Student: The target is a HEPN domain-containing protein from Pedobacter: MQAHLNQALHNENFVAECCNNYPDNYFDWKVTATFYTALHLLRAFCEKREVDPGNTHYDIANSFDPRRCNNRPITQVPNFLWRSYSQIQKYSEQARYDVFLDHEVENEIQRENFKHCLILLKGLRDYFSQQGVPCVSEDAA

The starting minibinder is: MESSEEQKKKRKALKKLAQYLIQRAKFLLDDDDDDDDNEESIRNLVRIYLKFARKSGFDDASVRQVIRKLKNAASDSKSADILEQLLDEALSE

In silico complex, binder last:
Amino acid sequence: MQAHLNQALHNENFVAECCNNYPDNYFDWKVTATFYTALHLLRAFCEKREVDPGNTHYDIANSFDPRRCNNRPITQVPNFLWRSYSQIQKYSEQARYDVFLDHEVENEIQRENFKHCLILLKGLRDYFSQQGVPCVSEDAA
Amino acid sequence: MESSEEQKKKRKALKKLAQYLIQRAKFLLDDDDDDDDNEESIRNLVRIYLKFARKSGFDDASVRQVIRKLKNAASDSKSADILEQLLDEALSE
Repeated sequence: MQAHLNQALHNENFVAECCNNYPDNYFDWKVTATFYTALHLLRAFCEKREVDPGNTHYDIANSFDPRRCNNRPITQVPNFLWRSYSQIQKYSEQARYDVFLDHEVENEIQRENFKHCLILLKGLRDYFSQQGVPCVSEDAA
Repeated sequence: MESSEEQKKKRKALKKLAQYLIQRAKFLLDDDDDDDDNEESIRNLVRIYLKFARKSGFDDASVRQVIRKLKNAASDSKSADILEQLLDEALSE
């Protein structure tokens, strides 16, 4: 559990520094780091629940995606958990692979996606905290 | 005096943006949770779409027609209807 919390904090600190130093750029990397924050929080939560979602993104989807787990997730979670996690994952994939042929438009889309990622991550973090996963960031505001 | 090639690129980009917006609106339809933040995000993306279209020289009729053509060709007619409603709101701003 602690190794995942340490990595989540590491990724959050990177995002915070990137926002401080580059407020209007690198939204693709900010989104990507935010996804890996969510990933490590989910893995810490799974350790708290004494379940193993496996080692790959495919394994995690098999554990939580209602279409893949036949509505029987590896542990009981609210409906929003998979929707929020998978949405952040999709934003991260879009940041790496989608090209809109206009650099300014792409930056505006990625900024909007990053803003939504932060809202989704907060919802996940609040739920995991309520479920007994320790606060990962004492200095993150 | 844009070249014919530049205008083709802008039309392709507009179509790709519209396809992306339809996919995003699908999450609004498929999600029974009341997620006001997702709806606000989609509204902001519609504004980005409209800003790009106007900067690229497309009139409002062309902007609507791109979405209508995608609606007619796609299985996501409800998503396109929602997007047209959001576009109407943005055009009235």

Tutor: Every structure and binding outcome here is a prediction from modelled complexes, not a measurement.

Student: The first step is Tyr20Arg/Phe52Met. In binder helix 1, Tyr20 hydrogen-bonds to the target's Gln94 and Asn113 and lies against Phe100 and Ile109. In helix 2, Phe52 touches target Asp102 and Val105. Which binds more tightly, this variant or the starting baseline?

Tutor: The baseline is predicted to. The binder shifts, with Arg20 touching only Gln94 and Met52 only Val105. Lost aromatic packing may contribute, but the two effects can't be separated.

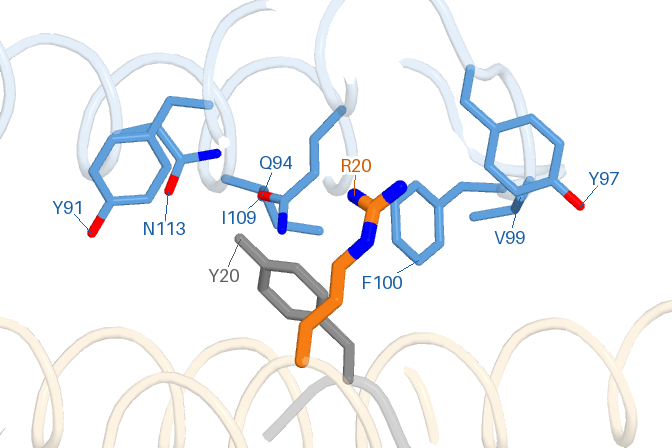
Tyr20Arg near Gln94, Phe100, Ile109 and Asn113, with the old side chain gray, the new one orange and target residues blue. Only one of the repeated predictions is pictured each time, with dashes for its possible hydrogen bonds; a bond that most other predictions lack is treated as absent in the text.

Student: What is the effect of Arg24Gln/Phe52Leu? Arg24, in helix 1, hydrogen-bonds to target Tyr91 and Asn113, while Phe52 meets Asp102 and Val105.

Tutor: Very unfavourable in the prediction. No reliable binding arrangement emerges, so new contacts can't be read. Glutamine may lack arginine's reach.

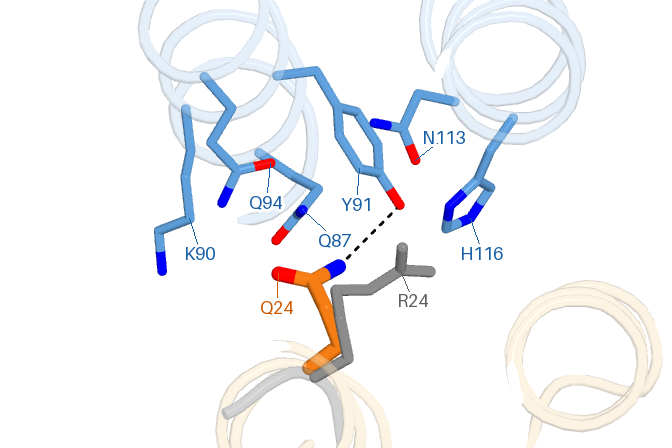
Arg24Gln near target Tyr91 and Asn113.

Student: Ala13, in helix 1, grazes target Phe100 and Leu101, and the binder's loop residue Asp35 grazes His116. Tighter or looser after Ala13Asp/Asp35Asn?

Tutor: Tighter, as modelled, so this becomes the baseline. Asp13 nestles against Phe100 and Leu101 and hydrogen-bonds to the backbone of Leu101 and Asp102, while Asn35 makes no lasting contact. A carboxylate accepts hydrogen bonds from backbone amides, which plausibly secures this target loop, though neither substitution appears alone.

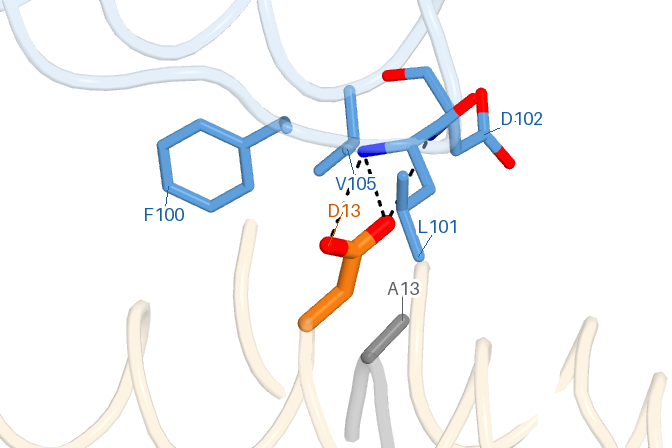
Ala13Asp near target Phe100, Leu101 and Asp102.

Student: Does Gln19Glu/Tyr20Arg give better affinity? Gln19, in helix 1, has no regular partner. Tyr20 now hydrogen-bonds to target Asp98 and touches Gln94, Phe100 and Ile109.

Tutor: No, poorer predicted affinity. Arg20 forms a salt bridge with Asp98 but leaves Ile109, and Glu19 stays unengaged. The binder's Asp13 also loses some hold on the loop, so the cost may be spread out.

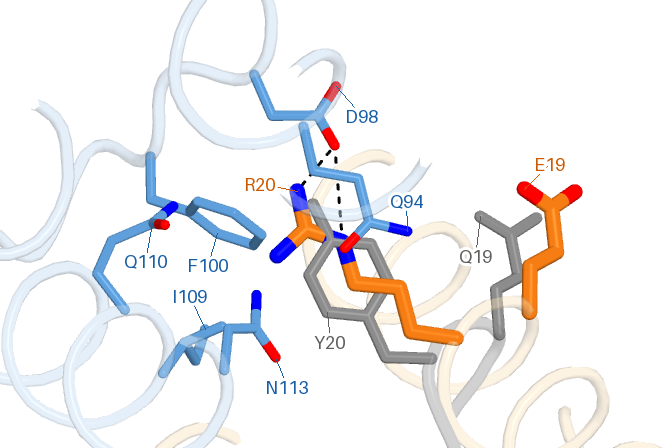
Gln19Glu/Tyr20Arg with target Gln94, Asp98, Phe100 and Ile109.

Student: How does Asp13Glu/Phe27Ile alter the interaction? Asp13 holds the target loop's backbone, and Phe27, in helix 1, lies against target Arg83, Gln87, His116 and Leu120.

Tutor: The modelled interaction is diminished. Glu13 keeps the loop contacts, but Ile27 reaches only His116. A smaller, branched side chain probably can't cover the surface that the ring does.

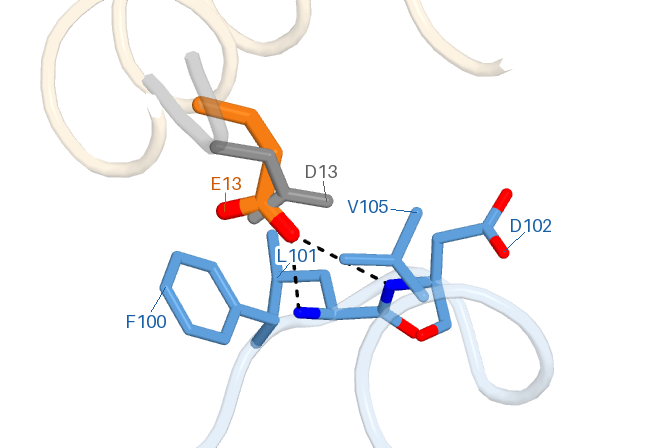
Asp13Glu near target Phe100, Leu101 and Asp102.

Student: In Asp13Glu/Asp37Glu, the loop-binding Asp13 lengthens, as does Asp37, which rests on target Ile119 from helix 2. Which binds more tightly, variant or baseline?

Tutor: The baseline, by a wide predicted margin. Glu13 keeps its bond to Leu101 but not Asp102, Glu37 hardly reaches Ile119, and the binder's Arg24 loses Asn113. The longer acids may disturb the fit, though these changes don't fully explain so large a drop.

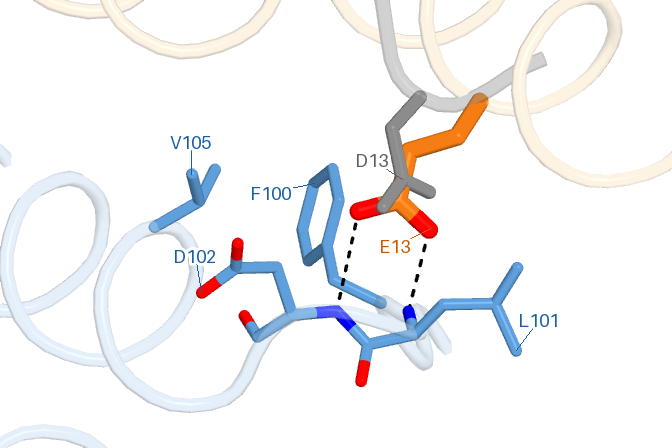
Asp13Glu beside target Phe100, Leu101, Asp102 and Val105.

Student: What is the effect of Phe52Met/Ser56Phe? Phe52 touches target Asp102 and Val105, while Ser56, also in helix 2, has no consistent contact.

Tutor: Favourable: predicted binding improves, and both substitutions join the baseline. Met52 keeps Val105, and Phe56 reaches Leu101. The binder's Lys16 also engages Asp98 and the Val99 backbone, although Asp13 lets go of Asp102. Covering the hydrophobic Leu101 with a ring is a likely benefit, perhaps accommodated by the flexible methionine.

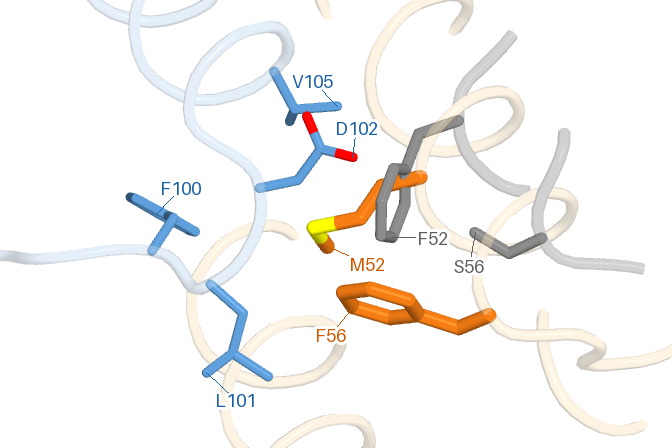
Phe52Met/Ser56Phe near target Leu101, Asp102 and Val105.

Student: Arg24 bonds to target Tyr91 and Asn113, and Lys51, in helix 2, forms salt bridges with Glu104 and Glu108. Tighter or looser after Arg24Thr/Lys51Gln?

Tutor: Looser, the models say. Thr24 only brushes Gln87 and Tyr91, and Gln51 finds no stable partner. Threonine is probably too short, and neutral glutamine can't form salt bridges.

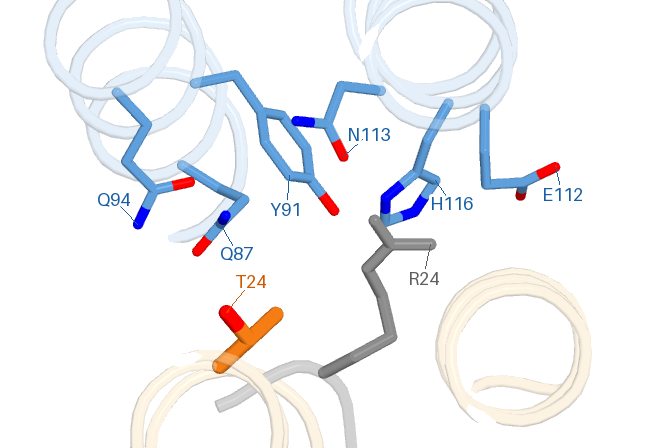
Arg24Thr near target Gln87, Tyr91 and Asn113.

Student: Does Leu17Ile/Tyr20Arg improve affinity? Leu17, in helix 1, touches target Ile109, and Tyr20 spans Gln94, Asp98, Phe100 and Ile109.

Tutor: No, computed affinity is much poorer. Ile17 adds a contact with Phe100, while Arg20 pairs with Asp98 but leaves both Phe100 and Ile109. Isoleucine branches close to the backbone and is less comfortable in helices, so the pair may fit this hydrophobic patch badly.

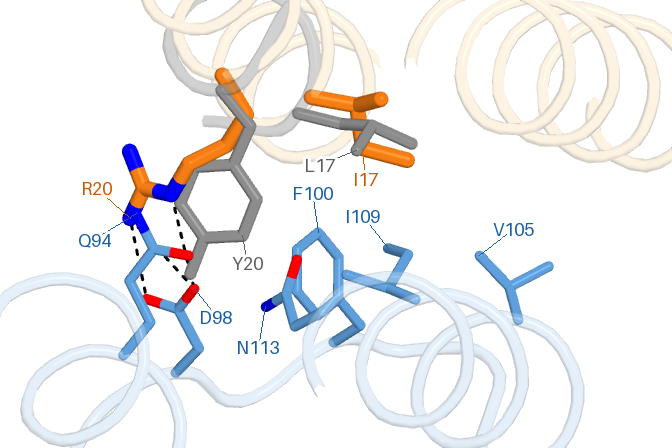
Leu17Ile/Tyr20Arg near target Asp98, Phe100 and Ile109.

Student: How does Lys9Glu/Asp37Ala alter the interaction? Lys9, in helix 1, skims target Leu101, and Asp37 rests on Ile119.

Tutor: It leaves the predicted interaction essentially unaltered, so the baseline stays. Glu9 still skims Leu101 and Ala37 still meets Ile119, suggesting that neither original charge is essential.

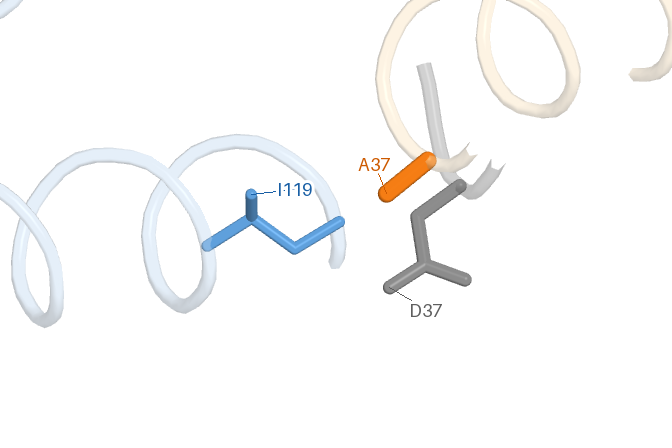
Asp37Ala beside target Ile119.

Student: Asp13 bonds to the target's Leu101 backbone, and Asp30, in helix 1, is only marginally in touch with Arg83. Which binds more tightly, Asp13Met/Asp30Glu or the baseline?

Tutor: The baseline is expected to, by far. Glu30 remains marginal. Met13 lies against Phe100 and Leu101 without the backbone bond, and the binder's Lys16 and Tyr20 lose their hydrogen bonds to that loop. Hydrophobic contact apparently can't replace the carboxylate.

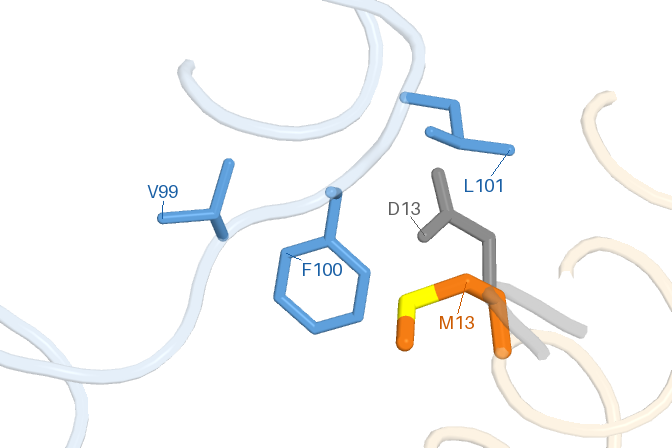
Asp13Met near target Val99, Phe100 and Leu101.

Student: What is the effect of Asp30Glu/Asn44Asp? Asp30 grazes target Arg83, and Asn44, in helix 2, hydrogen-bonds to Glu112.

Tutor: Unfavourable: modelled binding suffers. Glu30 gains a salt bridge with Arg83, but Asp44 loses the hydrogen bond and puts a negative charge beside Glu112. That repulsion probably outweighs any gain.

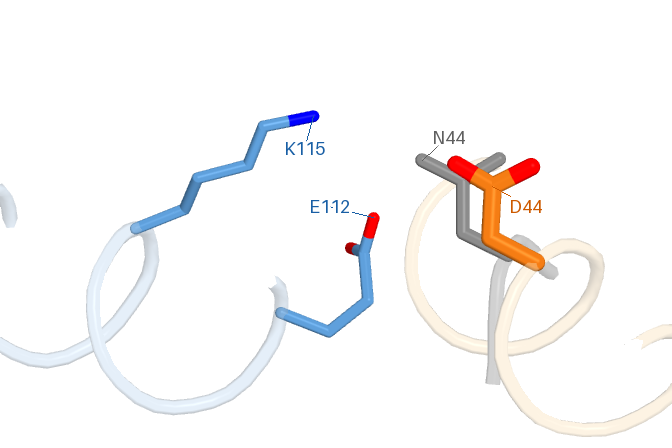
Asn44Asp near target Glu112 and Lys115.

Student: Arg24 bonds to target Tyr91 and Asn113, and Ser41, in helix 2, lightly touches Glu112 and His116. Tighter or looser after Arg24Lys/Ser41Val?

Tutor: Far looser in the prediction, with no dependable model of the complex. Lysine keeps the charge but lacks arginine's broad hydrogen-bonding group, which may matter here. Val41 could also be responsible.

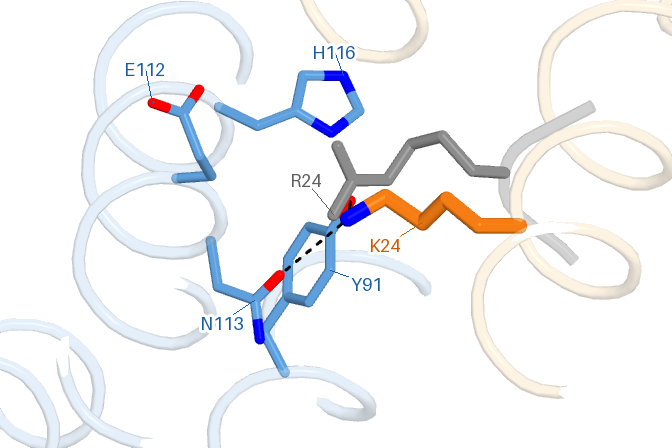
Arg24Lys near target Tyr91, Asn113 and His116.

Student: Does Tyr20Trp/Asn44Thr give better affinity? Tyr20 bonds to target Asp98 while touching Gln94, Phe100 and Ile109, and Asn44 bonds to Glu112.

Tutor: No, poorer computed affinity. Trp20 retains only Gln94, and Thr44 touches Glu112 without a hydrogen bond. The larger ring seems not to fit tyrosine's site, though either loss could count.

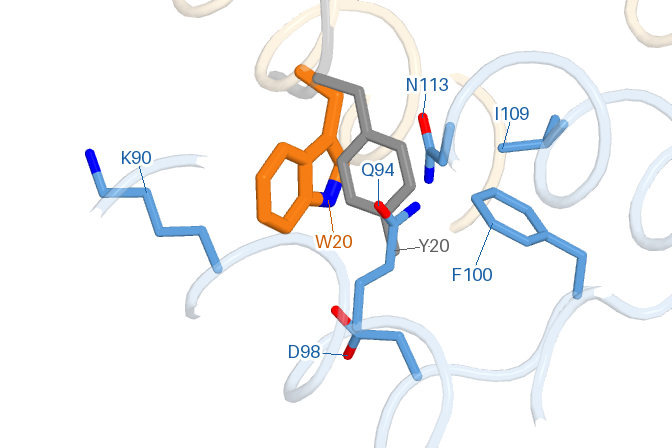
Tyr20Trp near target Gln94, Asp98, Phe100 and Ile109.

Student: How does Lys9Glu/Gln23Arg alter the interaction? Lys9 skims target Leu101, and Gln23, in helix 1, hydrogen-bonds to Lys90.

Tutor: The predicted interaction is greatly diminished. Glu9 changes little, but Arg23 abandons Lys90 and just brushes Gln94, while the binder's Tyr20 loses Asp98 and Phe100. Lys9Glu is tolerated alongside Asp37Ala, so the likelier cause is a positive charge placed near Lys90.

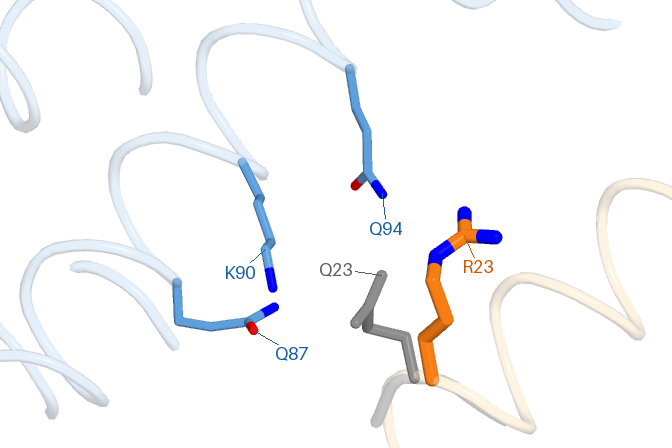
Gln23Arg near target Gln87, Lys90 and Gln94.

Student: Tyr20 spans target Gln94, Asp98, Phe100 and Ile109, and Asp30 grazes Arg83. Which binds more tightly, Tyr20Arg/Asp30Glu or the baseline?

Tutor: Neither; they look equivalent in the models, and the baseline stays. Glu30 hardly engages Arg83. Arg20 keeps Gln94 and Phe100, and its salt bridge with Asp98 may offset losing Ile109. The earlier Arg20 losses therefore seem to depend on the accompanying sequence.

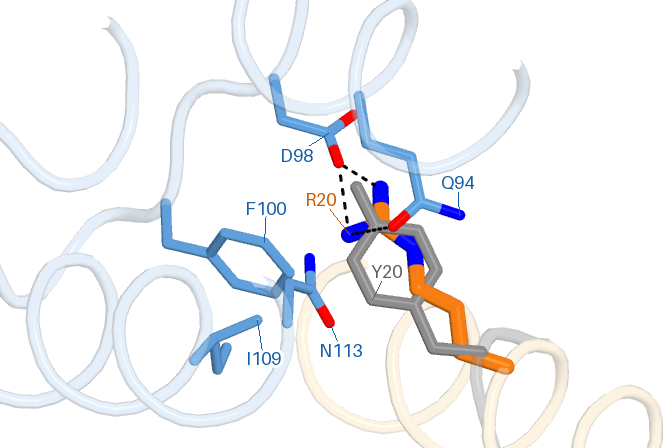
Tyr20Arg beside target Gln94, Asp98, Phe100 and Ile109.

Student: What is the effect of Ile48Val/Tyr49Phe, both in helix 2? Ile48 lies against target Glu108 and Ile109, and Tyr49 has no persistent target contact.

Tutor: Neutral: predicted binding is about the same. Val48 keeps Glu108 but loses Ile109, and Phe49 stays unengaged. That lost contact appears dispensable, and the baseline is retained.

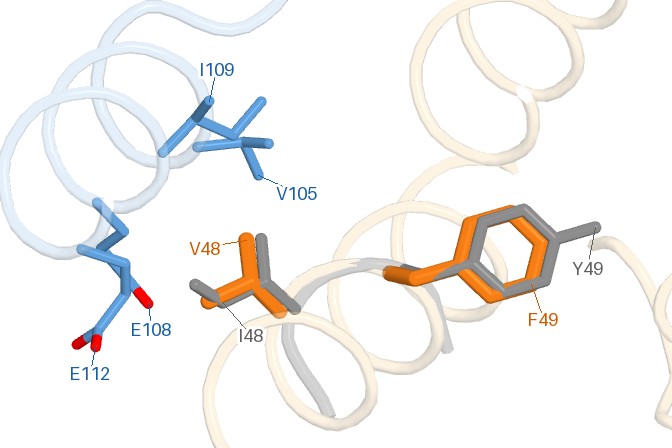
Ile48Val/Tyr49Phe with target Glu108 and Ile109.

Student: Gln23 bonds to target Lys90, and Asp30 grazes Arg83. Tighter or looser after Gln23Asp/Asp30Glu?

Tutor: Neither, really, as modelled, so the baseline holds. Asp23 forms a salt bridge with Lys90, and Glu30 stays peripheral. An exposed salt bridge may be worth no more than the hydrogen bond it replaces.

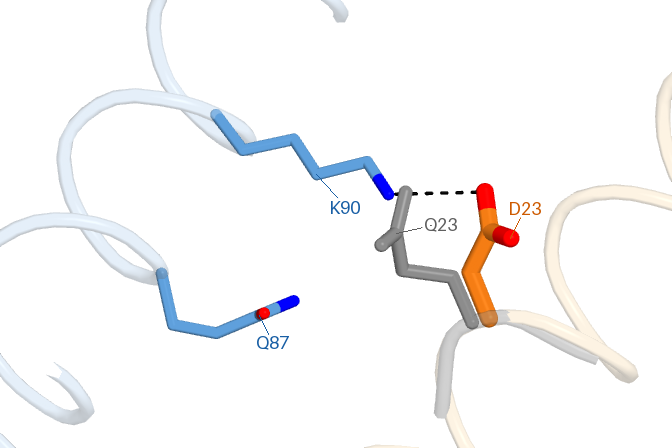
Gln23Asp near target Gln87 and Lys90.

Student: Does Asp13Ile/Ile48Val improve affinity? Asp13 touches target Phe100 and bonds to the Leu101 backbone, while Ile48 touches Glu108 and Ile109.

Tutor: No, expected affinity is far poorer. Ile13 only touches Leu101, with no hydrogen bond, and Val48 keeps just Glu108. Since Val48 is tolerated alongside Phe49, removing the carboxylate at 13 is the probable cause, echoing the methionine result.

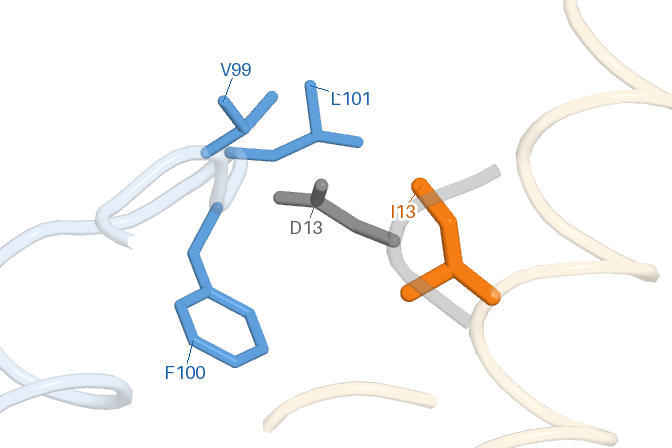
Asp13Ile near target Val99, Phe100 and Leu101.

Student: Which design is best overall, and what does this target want?

Tutor: The best carries Ala13Asp/Asp35Asn/Phe52Met/Ser56Phe and is predicted to bind far better than the start, with a confidently modelled interface. Its sequence is: MESSEEQKKKRKDLKKLAQYLIQRAKFLLDDDDDNDDNEESIRNLVRIYLKMARKFGFDDASVRQVIRKLKNAASDSKSADILEQLLDEALSE

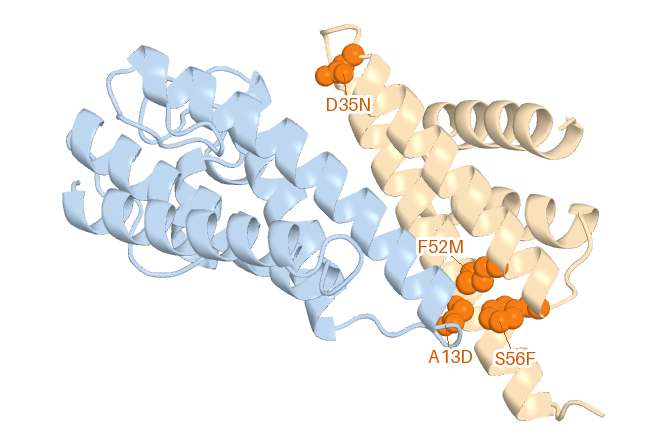
The final complex, with the target pale blue, the binder pale orange and side chains that differ from the start as orange spheres.

Tutor: The predictions favor holding the target's loop from Asp98 to Asp102 with both binder helices. Helix 1 supplies a short acid at 13 for the Leu101 backbone, Lys16 for the Val99 backbone, and Tyr20 for Asp98, Phe100 and Ile109, where arginine at best breaks even. Helix 2 supplies hydrophobic Met52 and Phe56 for Val105 and Leu101.

Along the target's helices, the models favor arginine at 24 for Tyr91 and Asn113, an aromatic ring at 27, and glutamine or aspartate at 23 for Lys90. They also favor Asn44 as a hydrogen-bond donor to Glu112, and lysines at 51 and 55 facing the acidic patch around Glu104.

They argue against hydrophobic residues at 13, shorter side chains at 24, tryptophan at 20, a positive charge at 23 and a negative one at 44. Because the substitutions all come in pairs, each single-position preference remains an inference.